# Nanobody substitutions at the surface of a bacterial PIN domain-containing protein

The starting design was a 125-residue nanobody (VHH) directed at a bacterial PIN domain-containing protein. Residues are numbered sequentially along each chain, not by an antibody scheme.

Target sequence: MNLFFDTSALVKYFHIEEGTEQVTALIHDSDHEVWILGLARTEFISALFKKYRTRVIDSEQLDLAIAGFEVEYTTFNVEPLSPSVTREAEELLKKYGKYEGLRTLDALHLGGFRLLADEGWVFVSADEVLCNTARLEGFKVINPCSQNESSN

Starting design: QVQLVESGGGSVQAGGSLRLSCAASGSTSNLRTMGWFRQAPGKEREGVAALFTAVDKTYYADSVKGRFTVSLDNAKNTVYLQMNSLKPEDTALYYCAALGSFSPDFLPEGTGYYWGQGTQVTVSA

The binder's CDR3 lay along the target's Y13 to I16 segment, with F102 set among target F14, L64, A65 and G68. CDR2 covered the target helix carrying L64, A67 and V71. In CDR1, N30 rested against target H28 and R32 formed a salt bridge with target E72.

All structures, and all verdicts on whether binding rose, fell or held steady, came from computation rather than measurement. Each mutant was built on the best design up to that point, the current lead, and compared with it.

## CDR3 and the flanking loops

The first mutant combined K to S at position 57 with P to V at position 104, and was predicted to be beneficial. Serine gave up most of the lysine's contact with target L64. Valine still met target A65 but lost the proline's backbone hydrogen bond to Q61, while binder Y59 gained a hydrogen bond to target D58. Replacing proline frees a backbone NH and may have relaxed the loop, although neither substitution was tested alone. Both were carried forward.

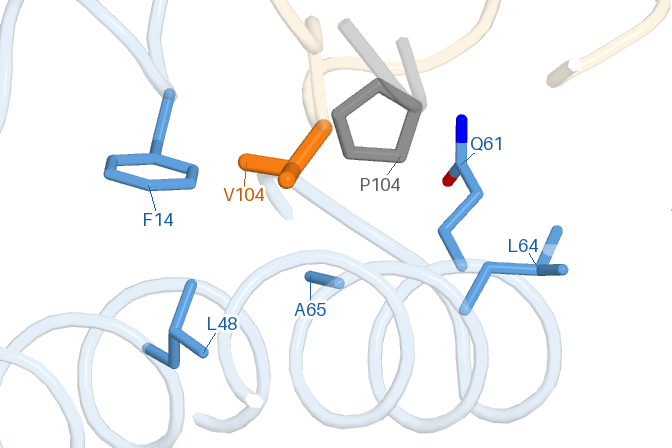
P to V at position 104 near target F14, Q61, L64 and A65, with the old side chain gray, the new one orange and target residues blue. The close-ups each come from a single predicted structure, whose polar contacts are dashed; the description keeps to bonds found in a majority of the models.

N to R at position 30 with F to L at position 102 scored far below the current lead. N30 had touched target H28, and F102 had joined a backbone hydrogen bond with target Y13 to side-chain contacts with F14, L64 and G68. The mutant could not be placed reliably, so its contacts were unknown.

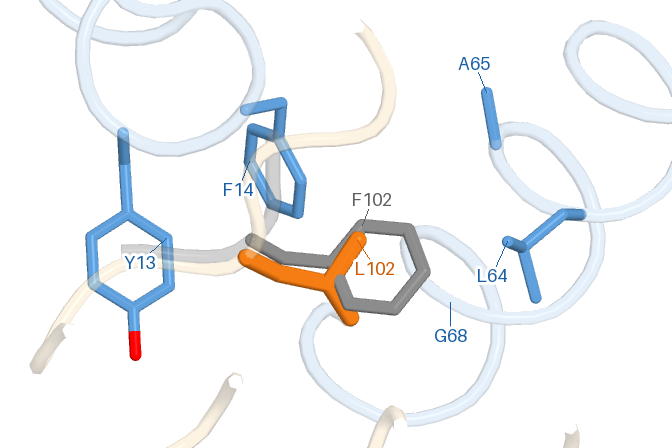
F to L at position 102, with target Y13, F14, L64, A65 and G68.

Pairing F to V at position 102 with D to Y at position 105 was predicted to be strongly deleterious. It shortened the hydrophobic side chain facing target F14 and put a bulky ring in place of the aspartate that hydrogen-bonded to target H15. No dependable binding mode emerged, and either change could have been responsible.

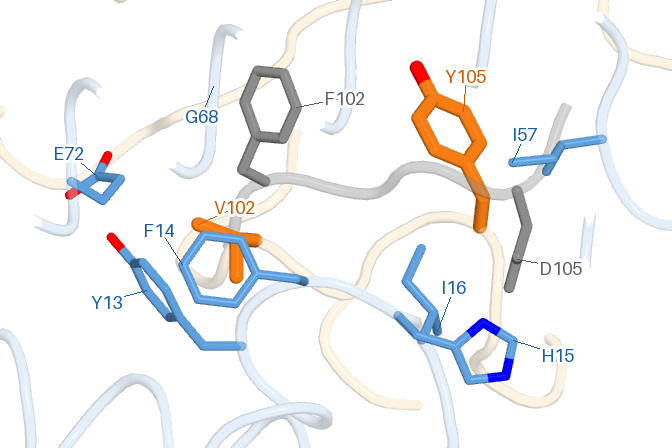
F to V at position 102 and D to Y at position 105, laid onto the earlier design's pose near target Y13, F14, H15 and I16.

A mutant with S to K at position 101, F to W at position 102, F to I at position 106 and Y to I at position 113 scored far lower than the lead. Binder S101 had lain against target Y13 and Y113 against target I16, whereas F106 had no stable contact. The complex was again uncertain. Lysine and tryptophan may have crowded the site, but the effects could not be separated.

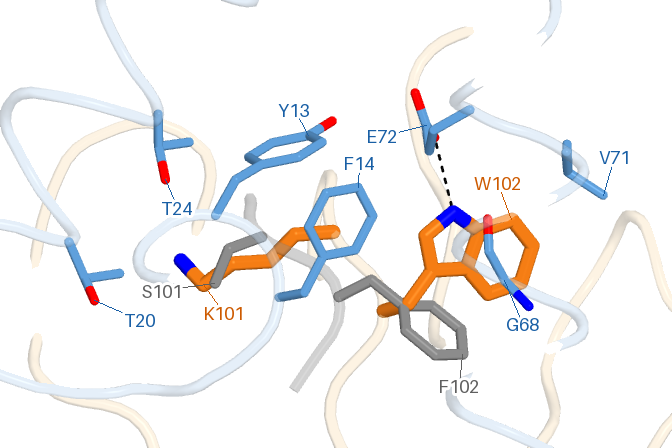
S to K at position 101 and F to W at position 102, with target Y13, F14, T24 and G68.

G to L at position 100 was predicted to be neutral. The backbone hydrogen bond to target H28 survived, and binder V104 and P108 picked up contacts with target H15 and I16, respectively. However, F102 lost its backbone bond to target Y13, which may have offset those gains. The lead was unchanged.

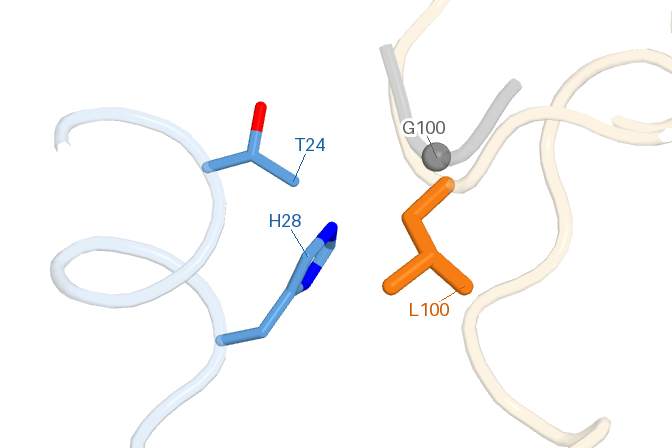
G to L at position 100, beside target T24 and H28.

With V to I at position 104, the mutant scored about level with the lead. Isoleucine kept the contact with target A65, reached F14, H15, L48 and K51, and made a backbone hydrogen bond with F14. The position evidently had room for a larger aliphatic group, but the extra contacts brought no predicted advantage and valine was retained.

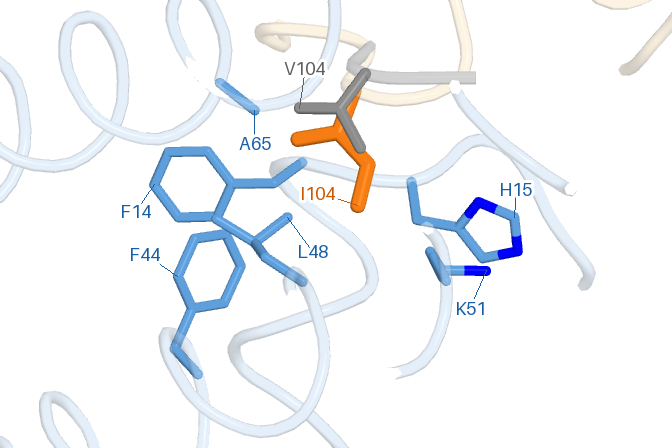
V to I at position 104, among target F14, H15, L48, K51 and A65.

N to S at position 30, F to Y at position 106, P to K at position 108 and E to V at position 109 were together predicted to be deleterious. Serine still touched target H28, tyrosine newly met target Q61 and L64, and positions 108 and 109 remained without lasting contacts. Binder S101 also gained a hydrogen bond to the target Y13 backbone. These contacts did not explain the decline, and the set was dropped.

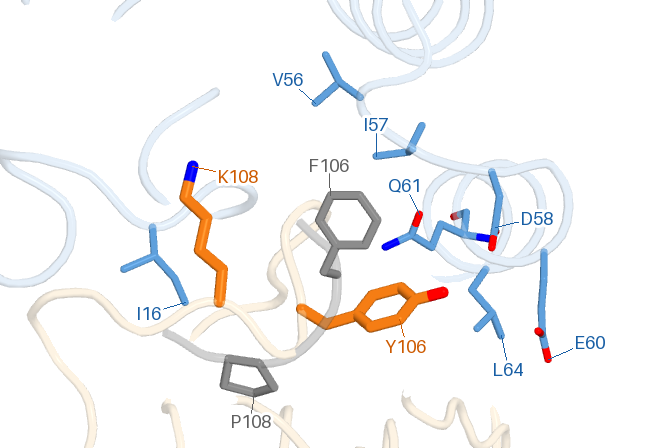
F to Y at position 106 and P to K at position 108, near target I16, Q61 and L64.

The combination of F to W at position 52, S to D at position 57, F to T at position 102 and T to N at position 111 scored well below the lead, by a large margin. Binder F52 and F102 had both leaned on target L64, while S57 and T111 only grazed the target. No trustworthy placement was obtained. A small polar threonine would be a poor match for the hydrophobic surroundings of position 102, though it was not isolated here.

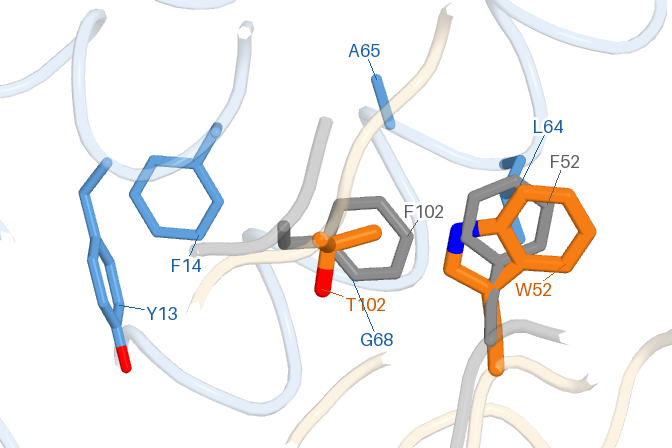
F to W at position 52 and F to T at position 102, with target F14, L64, A65 and G68.

## The CDR1 edge

On its own, G in place of N at position 30 was predicted to be deleterious. The contact with target H28 dwindled to a slight touch. Glycine lacks a side chain and adds backbone freedom, so it may have left CDR1 less well organized. Asparagine stayed.

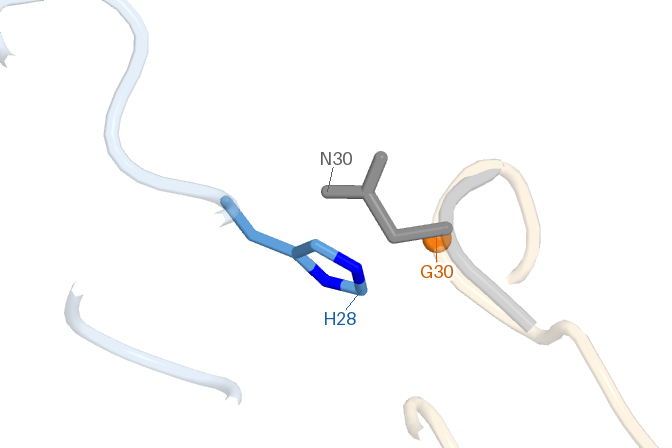
N to G at position 30, next to target H28.

A mutant carrying N to K at position 30, R to F at position 32 and L to V at position 99 scored far below the lead. Binder R32 had hydrogen-bonded to target Y13 and paired with E72, and a phenylalanine side chain can do neither. The other substitutions altered residues touching target H28 and I16. The new arrangement was unresolved, leaving loss of the salt bridge as one plausible cause.

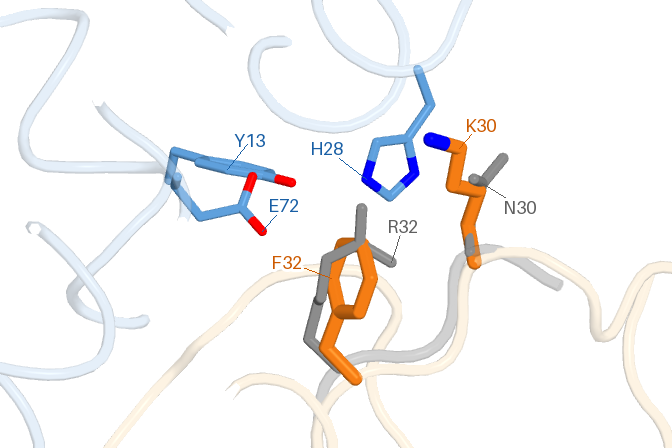
N to K at position 30 and R to F at position 32, with target Y13, H28 and E72.

## CDR3 beside target Y13 and F14

F to L at position 102, now alone, was predicted to be strongly deleterious. The model no longer settled on a credible complex, so this substitution sufficed for a large loss. Because leucine is also hydrophobic, the site among target F14, L64 and G68 probably required the size and flat shape of the phenyl ring.

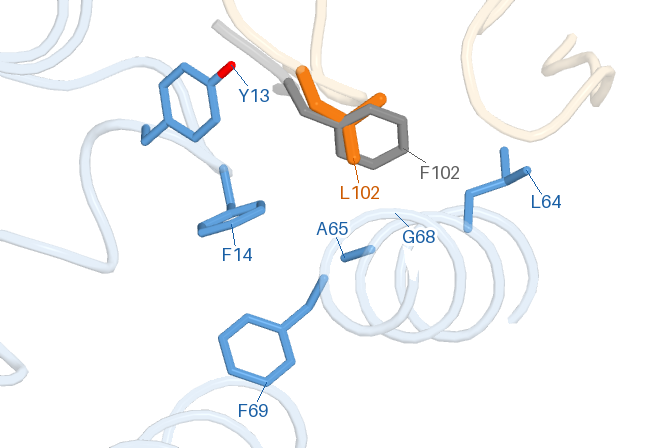
F to L at position 102, with target Y13, F14, L64, G68 and F69.

Combining S to H at position 101, F to L at position 102 and S to L at position 103 gave a mutant that scored far beneath the lead. The serines had touched target Y13 and I16, respectively, and the mutant's position on the target was uncertain. The leucine at 102 could account for the result, so little was learned about its neighbors.

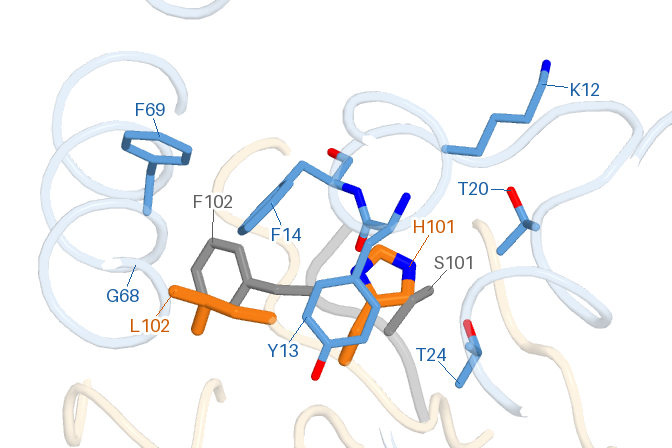
S to H at position 101 and F to L at position 102, laid onto the earlier design's pose near target Y13, F14, T20 and T24.

## CDR2 and the helix from target E60 to E72

A to I at position 54 was predicted to be beneficial. Alanine had only brushed target V71 and E72, whereas isoleucine rested against both. The larger side chain probably buried more of V71 and of the nonpolar stem of E72. This mutant became the current lead.

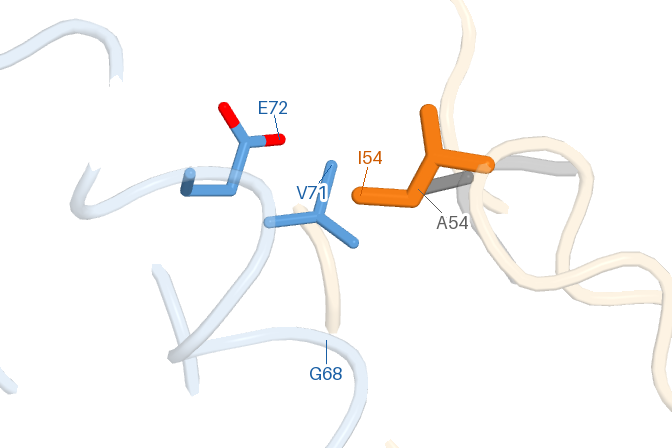
A to I at position 54, facing target G68, V71 and E72.

Y to R at position 59 with S to H at position 101 scored below the new lead. Arginine turned the hydrogen bond with target D58 into a salt bridge and kept Q61, but lost the tyrosine's contacts with E60 and L64. Histidine added target I16 and T20 to the serine's Y13 and T24. Lost aromatic coverage or crowding at 101 might have outweighed the gains, and neither substitution was kept.

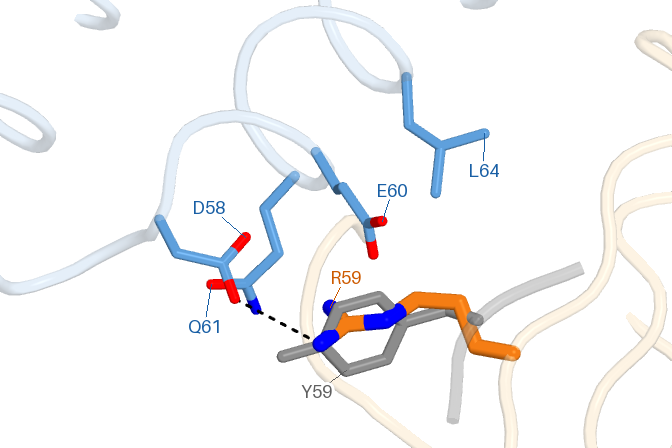
Y to R at position 59, with target D58, E60, Q61 and L64.

## CDR3 around target I16 and its neighbors

G to D at position 112 was predicted to be deleterious. Glycine had lightly touched target E21, and aspartate brought a second negative charge close to it. Binder Y59 also lost its interactions with target D58 and E60, and D105 fitted less closely against target H15. Repulsion may have shifted the binder, so glycine remained.

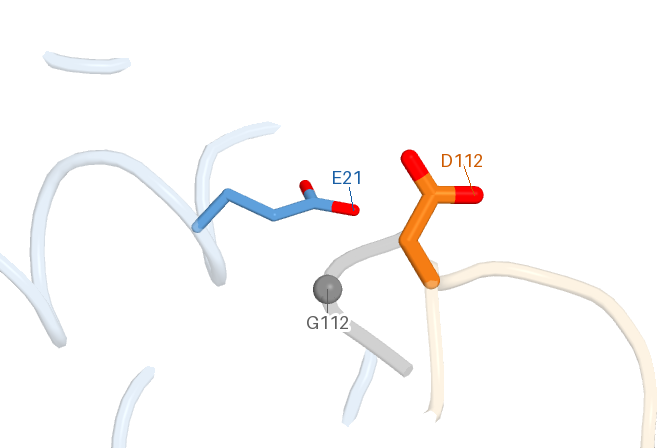
G to D at position 112, near target E21.

N to S at position 30, S to A at position 101, D to N at position 105 and P to E at position 108 together scored far above the lead. Serine preserved the contact with target H28, alanine those with Y13 and T24, and glutamate just reached target V56. Asparagine kept the hydrogen bond to target H15 and added contact with I16, including a bond to its backbone. Unlike aspartate, its amide can donate to a backbone carbonyl, which may have helped.

Elsewhere, binder V104 gained a backbone bond with target F14, R32 lost its bond to target Y13 and some contact with E72, and G100 lost its bond to target H28. No single substitution could be credited, and all four were carried forward.

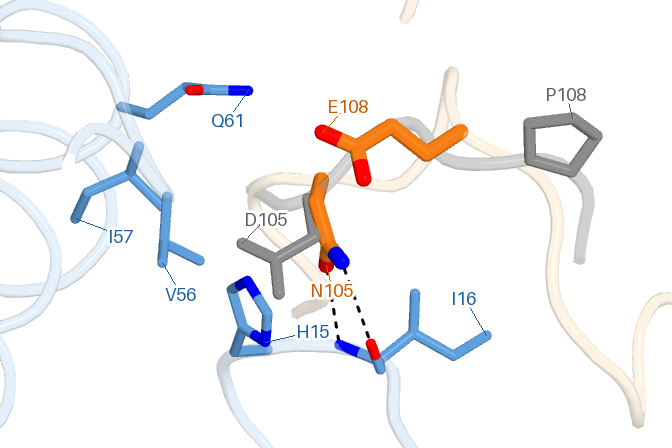
D to N at position 105 and P to E at position 108, with target H15, I16, V56 and Q61.

G to L at position 100, S to A at position 103 and E to S at position 109 were jointly predicted to be beneficial. Leucine retained the glycine's backbone bond to target Y13, restored one to H28, and lay against T24 and H28. Alanine maintained contact with target I16, which S109 now also reached. Binder E108 gained a hydrogen bond to target Q61 and R32 regained its close fit with E72, while S30 left H28. Since L100 had been neutral alone in an earlier lead, any benefit from it probably depended on context. All three were kept.

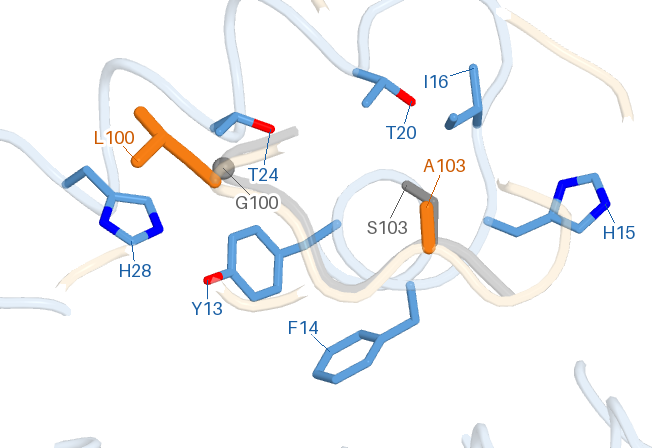
G to L at position 100 and S to A at position 103, with target Y13, I16, T24 and H28.

## The whole interface

That mutant was the best design overall. It scored far above the starting design, and its interface was predicted with confidence.

Final design: QVQLVESGGGSVQAGGSLRLSCAASGSTSSLRTMGWFRQAPGKEREGVAALFTIVDSTYYADSVKGRFTVSLDNAKNTVYLQMNSLKPEDTALYYCAALLAFAVNFLESGTGYYWGQGTQVTVSA

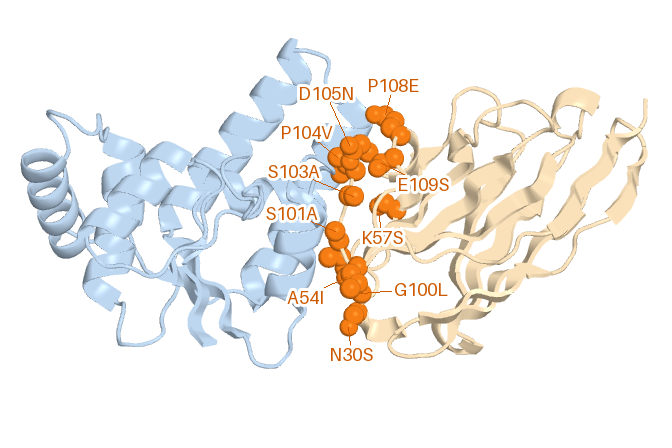
The final complex, with the target pale blue, the binder pale orange and side chains that differ from the start as orange spheres.

The predictions favored a CDR3 that hydrogen-bonded to the target's Y13 to I16 backbone and placed phenylalanine at binder position 102, against target F14, L64 and G68. Around it, the best design had alanine at 101 and 103, aliphatic side chains at 99, 100 and 104, and asparagine at 105 facing target H15 and I16, although most of these were adopted in groups. On the target helix, the predictions favored isoleucine at binder position 54 over V71, alongside the retained F52 and Y59 against L64 and R32 paired with E72.

They argued most strongly against replacing F102: every mutant that did so scored far lower, though only leucine was tested alone. They also disfavored glycine at binder position 30 and aspartate at 112, near target E21, and showed that added contacts alone did not ensure better predicted binding.